Changes to a minibinder against DnaD N-terminal domain-containing protein

The target is DnaD N-terminal domain-containing protein.

Target sequence: MRCSFTLNRTEYNVMIFMLKTDGIFSVSKISKTMKLDRTTVQKAIKNLVCKKLAKRRQKNLPNGGYTFFYEINNKKEIKNRMKEITYKWYKSVEKSIDNL

Starting binder: SIEMILELVRNLLRSFDAIPERDVERAVEIGRRVMERYRGSGDARRGVEAAFSAIQEFLSDKLSSDDQAVLGMLLYMLLEALFQ

Predicted starting complex, target first:
């Protein structure tokens, strides 16, 4: 299954929201909080799940129905890795500037 | 310019220890070809976005799932910085 290889603006913003906020999220919760229409959020979350950045969880309701919630995989590790790569990237760019 | 963008990408890819230098240079060349294909289209953002997508596809089997995600997020941040 192929996923989009880049994050668009909406997907980036949804990812950042989920990294900043503790817990699990329904599409409806994200849509209301971020003031984005539900279809837009659904597409963004589908891509995040496809890229294995998020996972879907089913939660059964007391009345016999169910709903889906989403959370970021390896949230702490992803944040730490982003910081590590960004630091190395900065040092590499700085070195390239010094060689001008 | 295409070369300035590619230099930033080269430095980013070198920051991932798992990517050997030959694959860094191959990815940069793929990105160059894609951006050159879009030159003159009037939509420079689309050309850079397509190049970043092609680079990520080439590297998808050379990076862990976490590093694929990190690369994607950082390339998006670069794209937004270039075309604010």
């Amino acid at each position: 299954m192929r996923c989009s290889f880049t994050l668009n603006r909406t997907e980036y913003n949804v990812m950042i929201f989920m990294l900043k906020t503790d817990g699990i999220f329904s599409v409806s919760k994200i849509s209301k909080t971020m003031k984005l229409d539900r279809t837009t959020v659904q597409k963004a979350i589908k891509n995040l799940v496809c890229k294995k950045l998020a996972k879907r969880r089913q939660k059964n309701l007391p009345n016999g129905g169910y709903t889906f919630f989403y959370e970021i995989n390896n949230k702490k590790e992803i944040k730490n890795r982003m910081k590590e790569i960004t630091y190395k990237w900065y040092k590499s760019v700085e070195k390239s500037i010094d060689n001008l | 310019s295409i070369e300035m963008i590619l230099e930033l990408v080269r430095n980013l890819l070198r920051s991932f220890d798992a990517i050997p230098e030959r694959d860094v240079e191959r990815a940069v060349e793929i990105g160059r070809r894609v951006m050159e294909r879009y030159r003159g289209s009037g939509d420079a953002r689309r050309g850079v976005e397509a190049a970043f997508s092609a680079i990520q596809e080439f590297l998808s089997d050379k990076l862990s799932s976490d590093d694929q995600a990190v690369l994607g997020m950082l390339l998006y941040m670069l794209l937004e910085a270039l075309f604010q």

All structures and binding outcomes here are computed, not measured.

1. Asn11Asp has no expected effect on affinity. In the binder's first helix, Asn11 hydrogen-bonds to target Ser92 and Ser96. Aspartate keeps only the Ser92 interaction, suggesting that the bond to Ser96 is dispensable. The starting binder remains the working design.

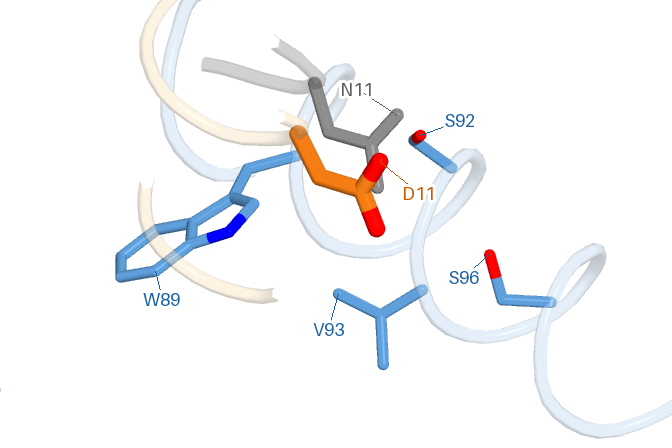
Asn11Asp, with the old side chain gray, the new one orange, and target Trp89, Ser92, Val93 and Ser96 blue. Here and below, any dashes link polar atoms that lie close in one sampled model; the text counts only contacts that most of the models share.

2. Met73Glu is predicted to be unfavorable against this target. Met73, in the binder's fourth helix, nestles among target Leu7, Met15 and Met82, whereas glutamate touches Ile16 and Met82. The likely cost is placing a charge among hydrophobic side chains, and the change is dropped.

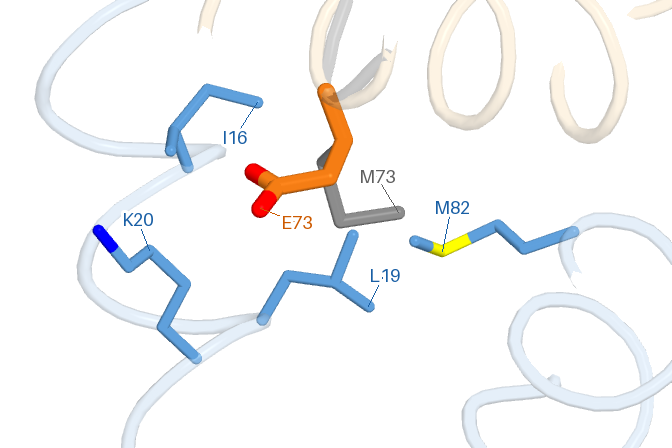
Met73Glu near target Ile16, Leu19, Lys20 and Met82, with the old binder laid onto the new pose.

3. With Ser60Asn and Asp67Lys, the binder is expected to bind less strongly. Position 60, in its third helix, still touches target Phe5. In its fourth helix, Lys67 replaces a salt bridge to target Arg81 with a nearby like charge. Repulsion is a plausible cause, though neither change is tested alone. Both are dropped.

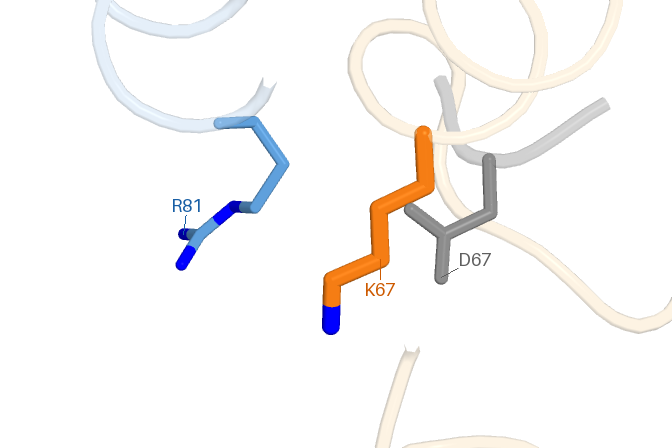
Asp67Lys beside target Arg81.

4. Once Asn11Gly and Ser60Lys are made, binding is expected to stay level with the working design. Glycine gives up the hydrogen bonds to target Ser92 and Ser96, while binder Lys60 maintains contact with target Phe5. Those bonds again seem to matter little, unless the lysine compensates. Neither change is kept.

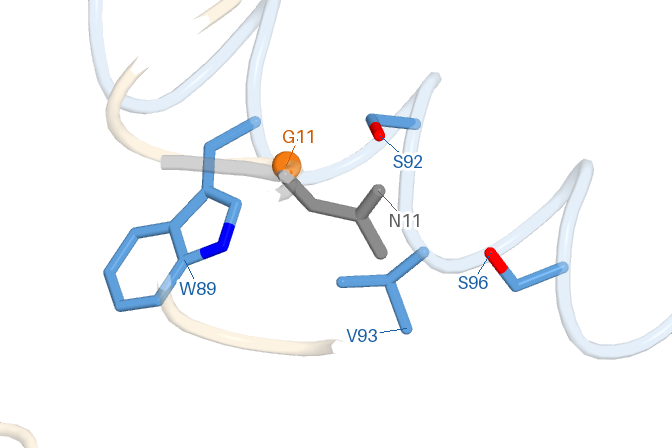
Asn11Gly with target Trp89, Ser92, Val93 and Ser96.

5. Mutant Leu78Tyr matches the working design in predicted affinity. Either side chain at this fourth-helix position lies against target Trp89, though binder Leu8 loses touch with target Val93 in the mutant. The larger ring appears to fit without any net benefit, so leucine stays.

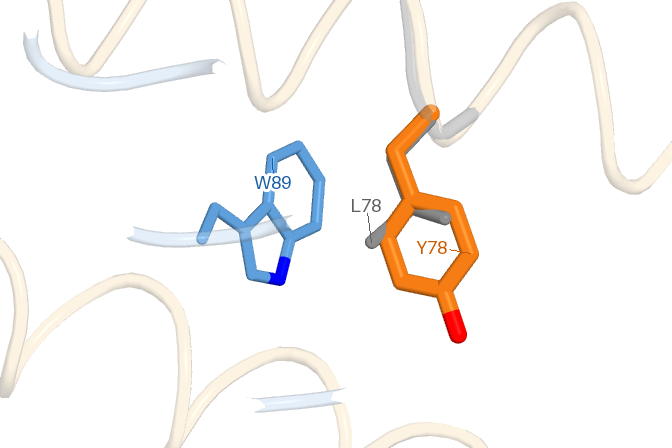
Leu78Tyr beside target Trp89, with the old binder laid onto the new pose.

6. The predicted effect of Glu7Asp with Asp67Glu is detrimental. Binder Glu7, in the first helix, only grazes target Ser96, and aspartate makes no steady contact. Binder Glu67 preserves the salt bridge to target Arg81. The contacts do not explain the decline, and the pair is dropped.

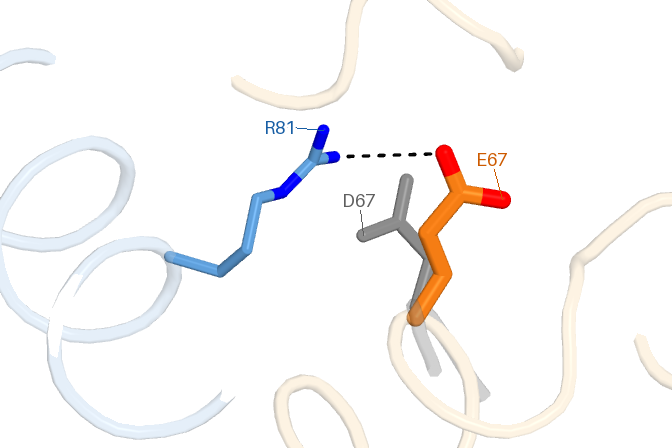
Asp67Glu beside target Arg81.

7. Gln56Val is modelled as having no effect on binding. From the binder's third helix, Gln56 touches target Phe5 and hydrogen-bonds to its backbone. Valine's side chain cannot form that bond and rests against target Thr6 instead, apparently an even trade. Glutamine stays.

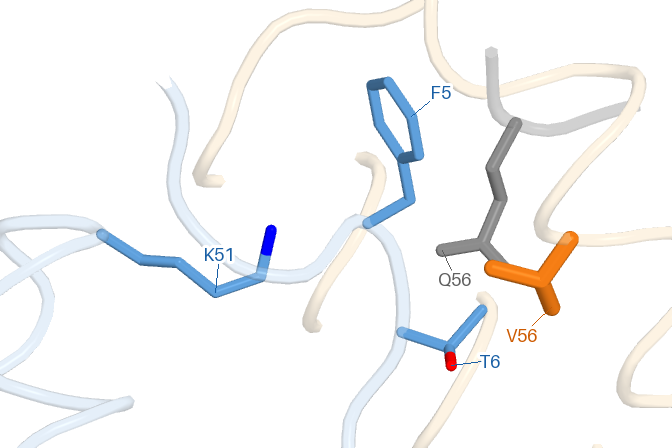
Gln56Val with target Phe5, Thr6 and Lys51.

8. If the binder carries Asp17Asn, it is predicted to bind about as strongly. Neutralizing this loop residue removes its salt bridge to target Lys88. Contacts appear elsewhere, including a hydrogen bond from binder Glu49 to target Thr6, so the bridge may be either minor or compensated for. The change is not kept.

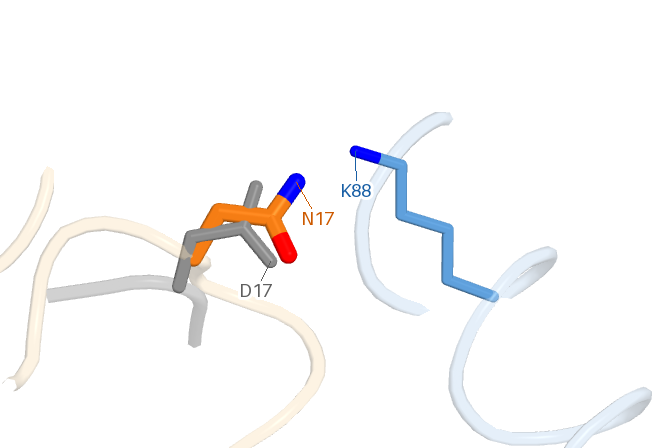
Asp17Asn beside target Lys88.

9. With Tyr76Phe, binding is expected to stay level with the working design. Tyr76, in the binder's fourth helix, lies across target Leu7, Asn8, Arg9 and Tyr12. Phenylalanine retains the Arg9 and Tyr12 contacts, which suggests that the ring matters more than the hydroxyl. Tyrosine stays.

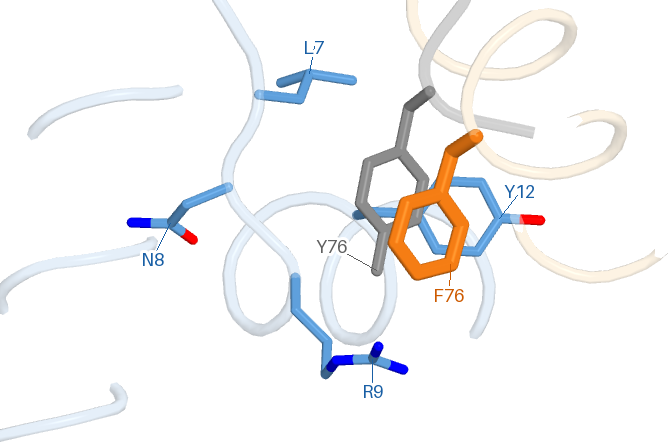
Tyr76Phe with target Leu7, Asn8, Arg9 and Tyr12.

10. The mutant combining Glu57Arg and Asp66Ile has higher predicted affinity than the working design. Binder position 57, in the third helix, touches target Phe5 before and after. In the fourth helix, Asp66 contacts only target Ile78, whereas isoleucine also reaches Asn74, Glu77 and Arg81. Broader packing and the removal of an acid near target Glu77 could both help, but the arginine and new hydrogen bonds elsewhere may contribute too. Both changes enter the working design.

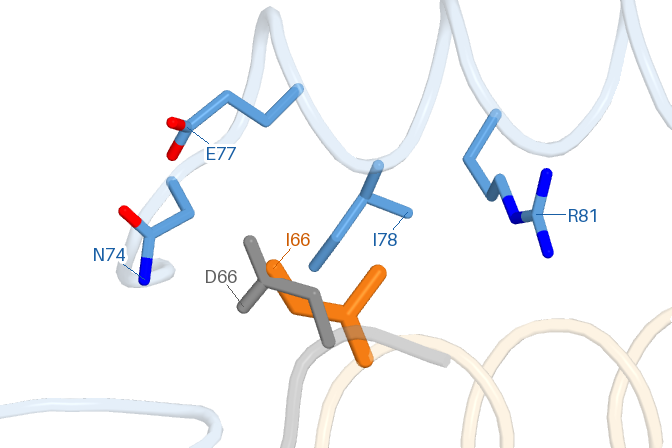
Asp66Ile with target Asn74, Glu77, Ile78 and Arg81.

11. The computed effect of Glu80Asp on affinity is beneficial. Either acid at this fourth-helix position forms a salt bridge with target Arg9. With the shorter one, binder Gln56 moves its hydrogen bond from target Tyr12 to the backbone of target Leu7, and binder Ser60 replaces Arg57 against target Phe5. The shorter link may let the helices settle better, though the contacts leave the cause uncertain. Asp80 joins the working design.

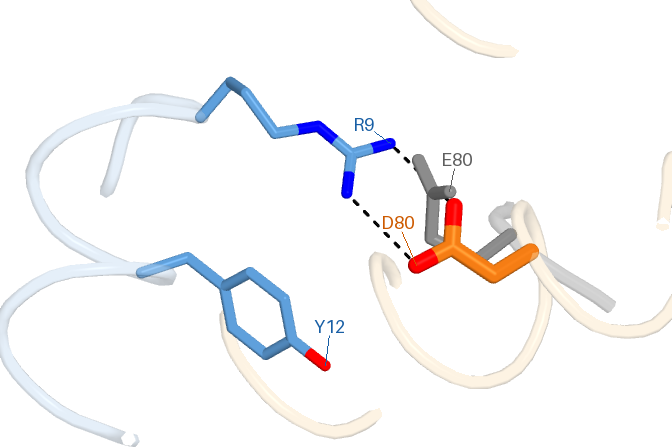
Glu80Asp with target Arg9 and Tyr12.

12. Met73Leu is predicted to be neutral toward the target. In the working design, Met73 touches target Tyr12, Met15, Leu19 and Met82. Leucine exchanges the Leu19 contact for Leu7 and Ile16. Given the glutamate result, this patch seems to care more about hydrophobicity than exact shape. Methionine stays.

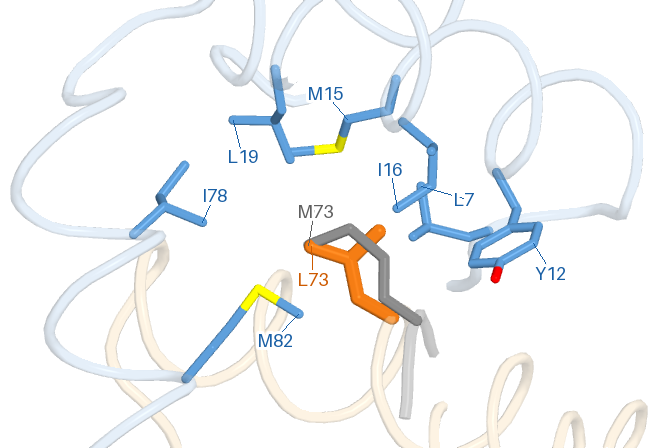
Met73Leu among target Leu7, Tyr12, Met15, Ile16, Leu19 and Met82.

13. If Val70Gln is introduced, the binder is expected to bind far less strongly. Val70, in its fourth helix, sits against target Arg81, Met82 and Ile85. Glutamine keeps these contacts and adds hydrogen bonds to the target backbone at Ile78 and Met82, but binder Ile66 loses its hold on target Glu77, Ile78 and Arg81. The longer, polar side chain probably disturbs a snug fit by more than its bonds repay. It is dropped.

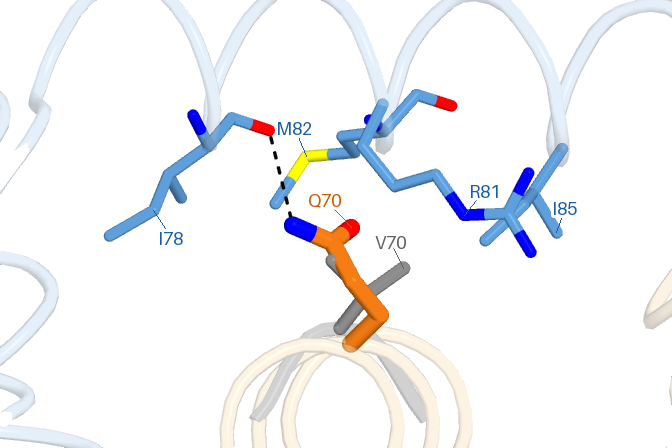
Val70Gln with target Ile78, Arg81, Met82 and Ile85.

14. Once Gln56Trp and Asp67Glu are made, predicted binding falls far below the working design. Tryptophan trades contact with target Thr6 and the bond to the Leu7 backbone for contact with Phe5 and Lys51. Binder Glu67 still pairs with target Arg81, but binder Asp80 loses its bridge to target Arg9. The bulky ring may be disruptive, although Asp67Glu also appears in an earlier weakened mutant and could share the blame. Neither is kept.

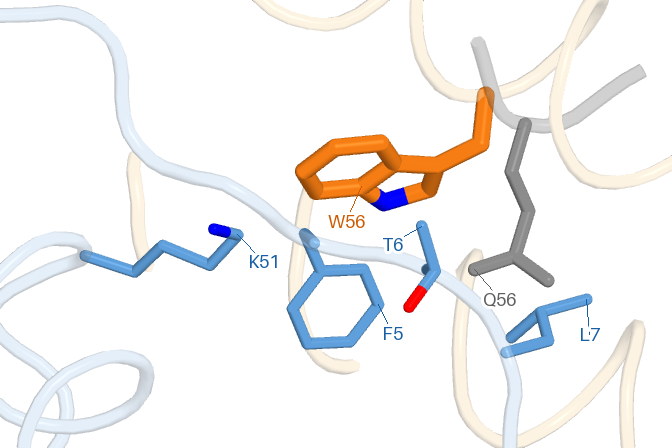
Gln56Trp with target Phe5, Thr6, Leu7 and Lys51.

15. The mutant with Ser15Trp and Ile66Phe has much lower computed affinity than the working design. In the binder's first helix, Trp15 touches target Lys88 and Trp89 but lacks serine's hydrogen bond to the Trp89 backbone, and nearby binder Asn11 loses target Ser92 and Val93. Binder Phe66 no longer reaches target Asn74. Either ring could be too bulky for its site, and both are dropped.

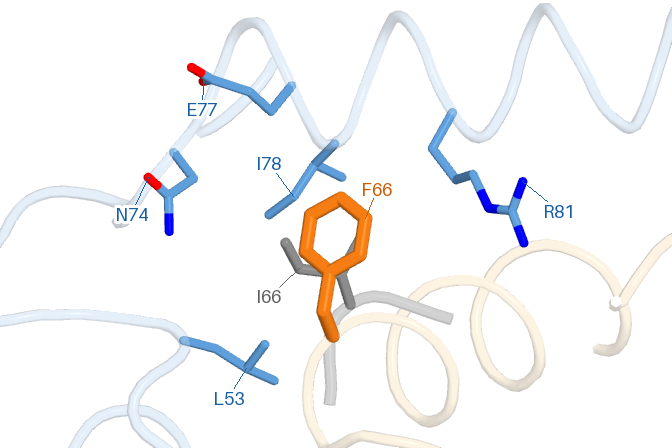
Ile66Phe with target Leu53, Asn74, Glu77, Ile78 and Arg81.

16. No effect on affinity is expected from Phe16Ile with Tyr76Phe. Binder loop position 16 still touches target Ile85, while neighboring Asp17 switches its salt bridge from target Lys88 to Arg81. Binder Phe76 stays against target Asn8, Arg9 and Tyr12 without tyrosine's bond to the Arg9 backbone, again suggesting that the hydroxyl is optional. The working design is unchanged.

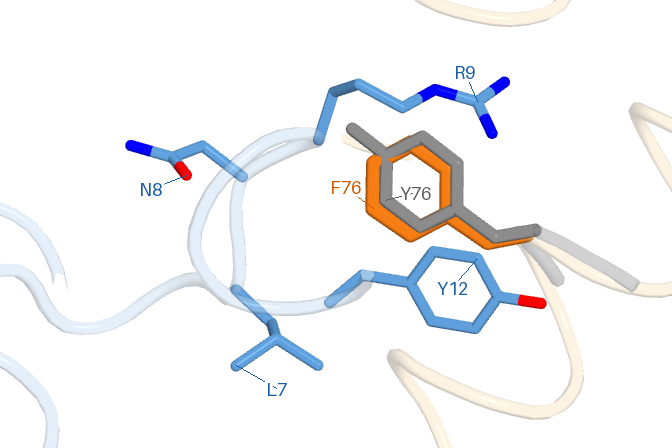
Tyr76Phe beside target Leu7, Asn8, Arg9 and Tyr12.

The best design overall is mutant 11, carrying Glu57Arg, Asp66Ile and Glu80Asp. It is predicted to bind far better than the starting binder, and its interface is modelled with confidence.

Final binder: SIEMILELVRNLLRSFDAIPERDVERAVEIGRRVMERYRGSGDARRGVEAAFSAIQRFLSDKLSSIDQAVLGMLLYMLLDALFQ

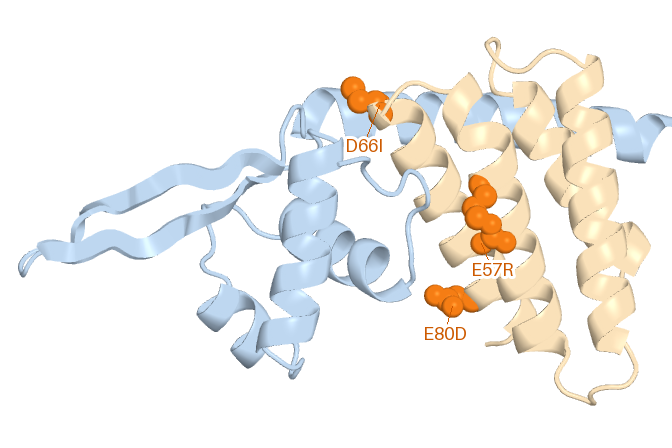
The final complex, with the target pale blue, the binder pale orange and side chains that differ from the start as orange spheres.

Against this target, the predictions favor a hydrophobic face on the binder's fourth helix: isoleucine at 66 against target Ile78, compact valine at 70 against target Met82 and Ile85, and methionine or leucine at 73 against target Met15 and Met82. Tyrosine or phenylalanine serves at 76, and leucine or tyrosine at 78. Short acids flank this face, with binder Asp67 pairing with target Arg81 and binder Asp80 with target Arg9. The support for Ile66, Arg57 and Asp67 comes only from paired changes.

The binder's polar contacts at 11 and 17 look negotiable, and position 56 accepts valine in the starting design. The predictions disfavor glutamate at 73 and especially glutamine at 70. With less certainty about individual causes, they also argue against lysine or glutamate at 67 and bulky aromatics at 15, 56 and 66.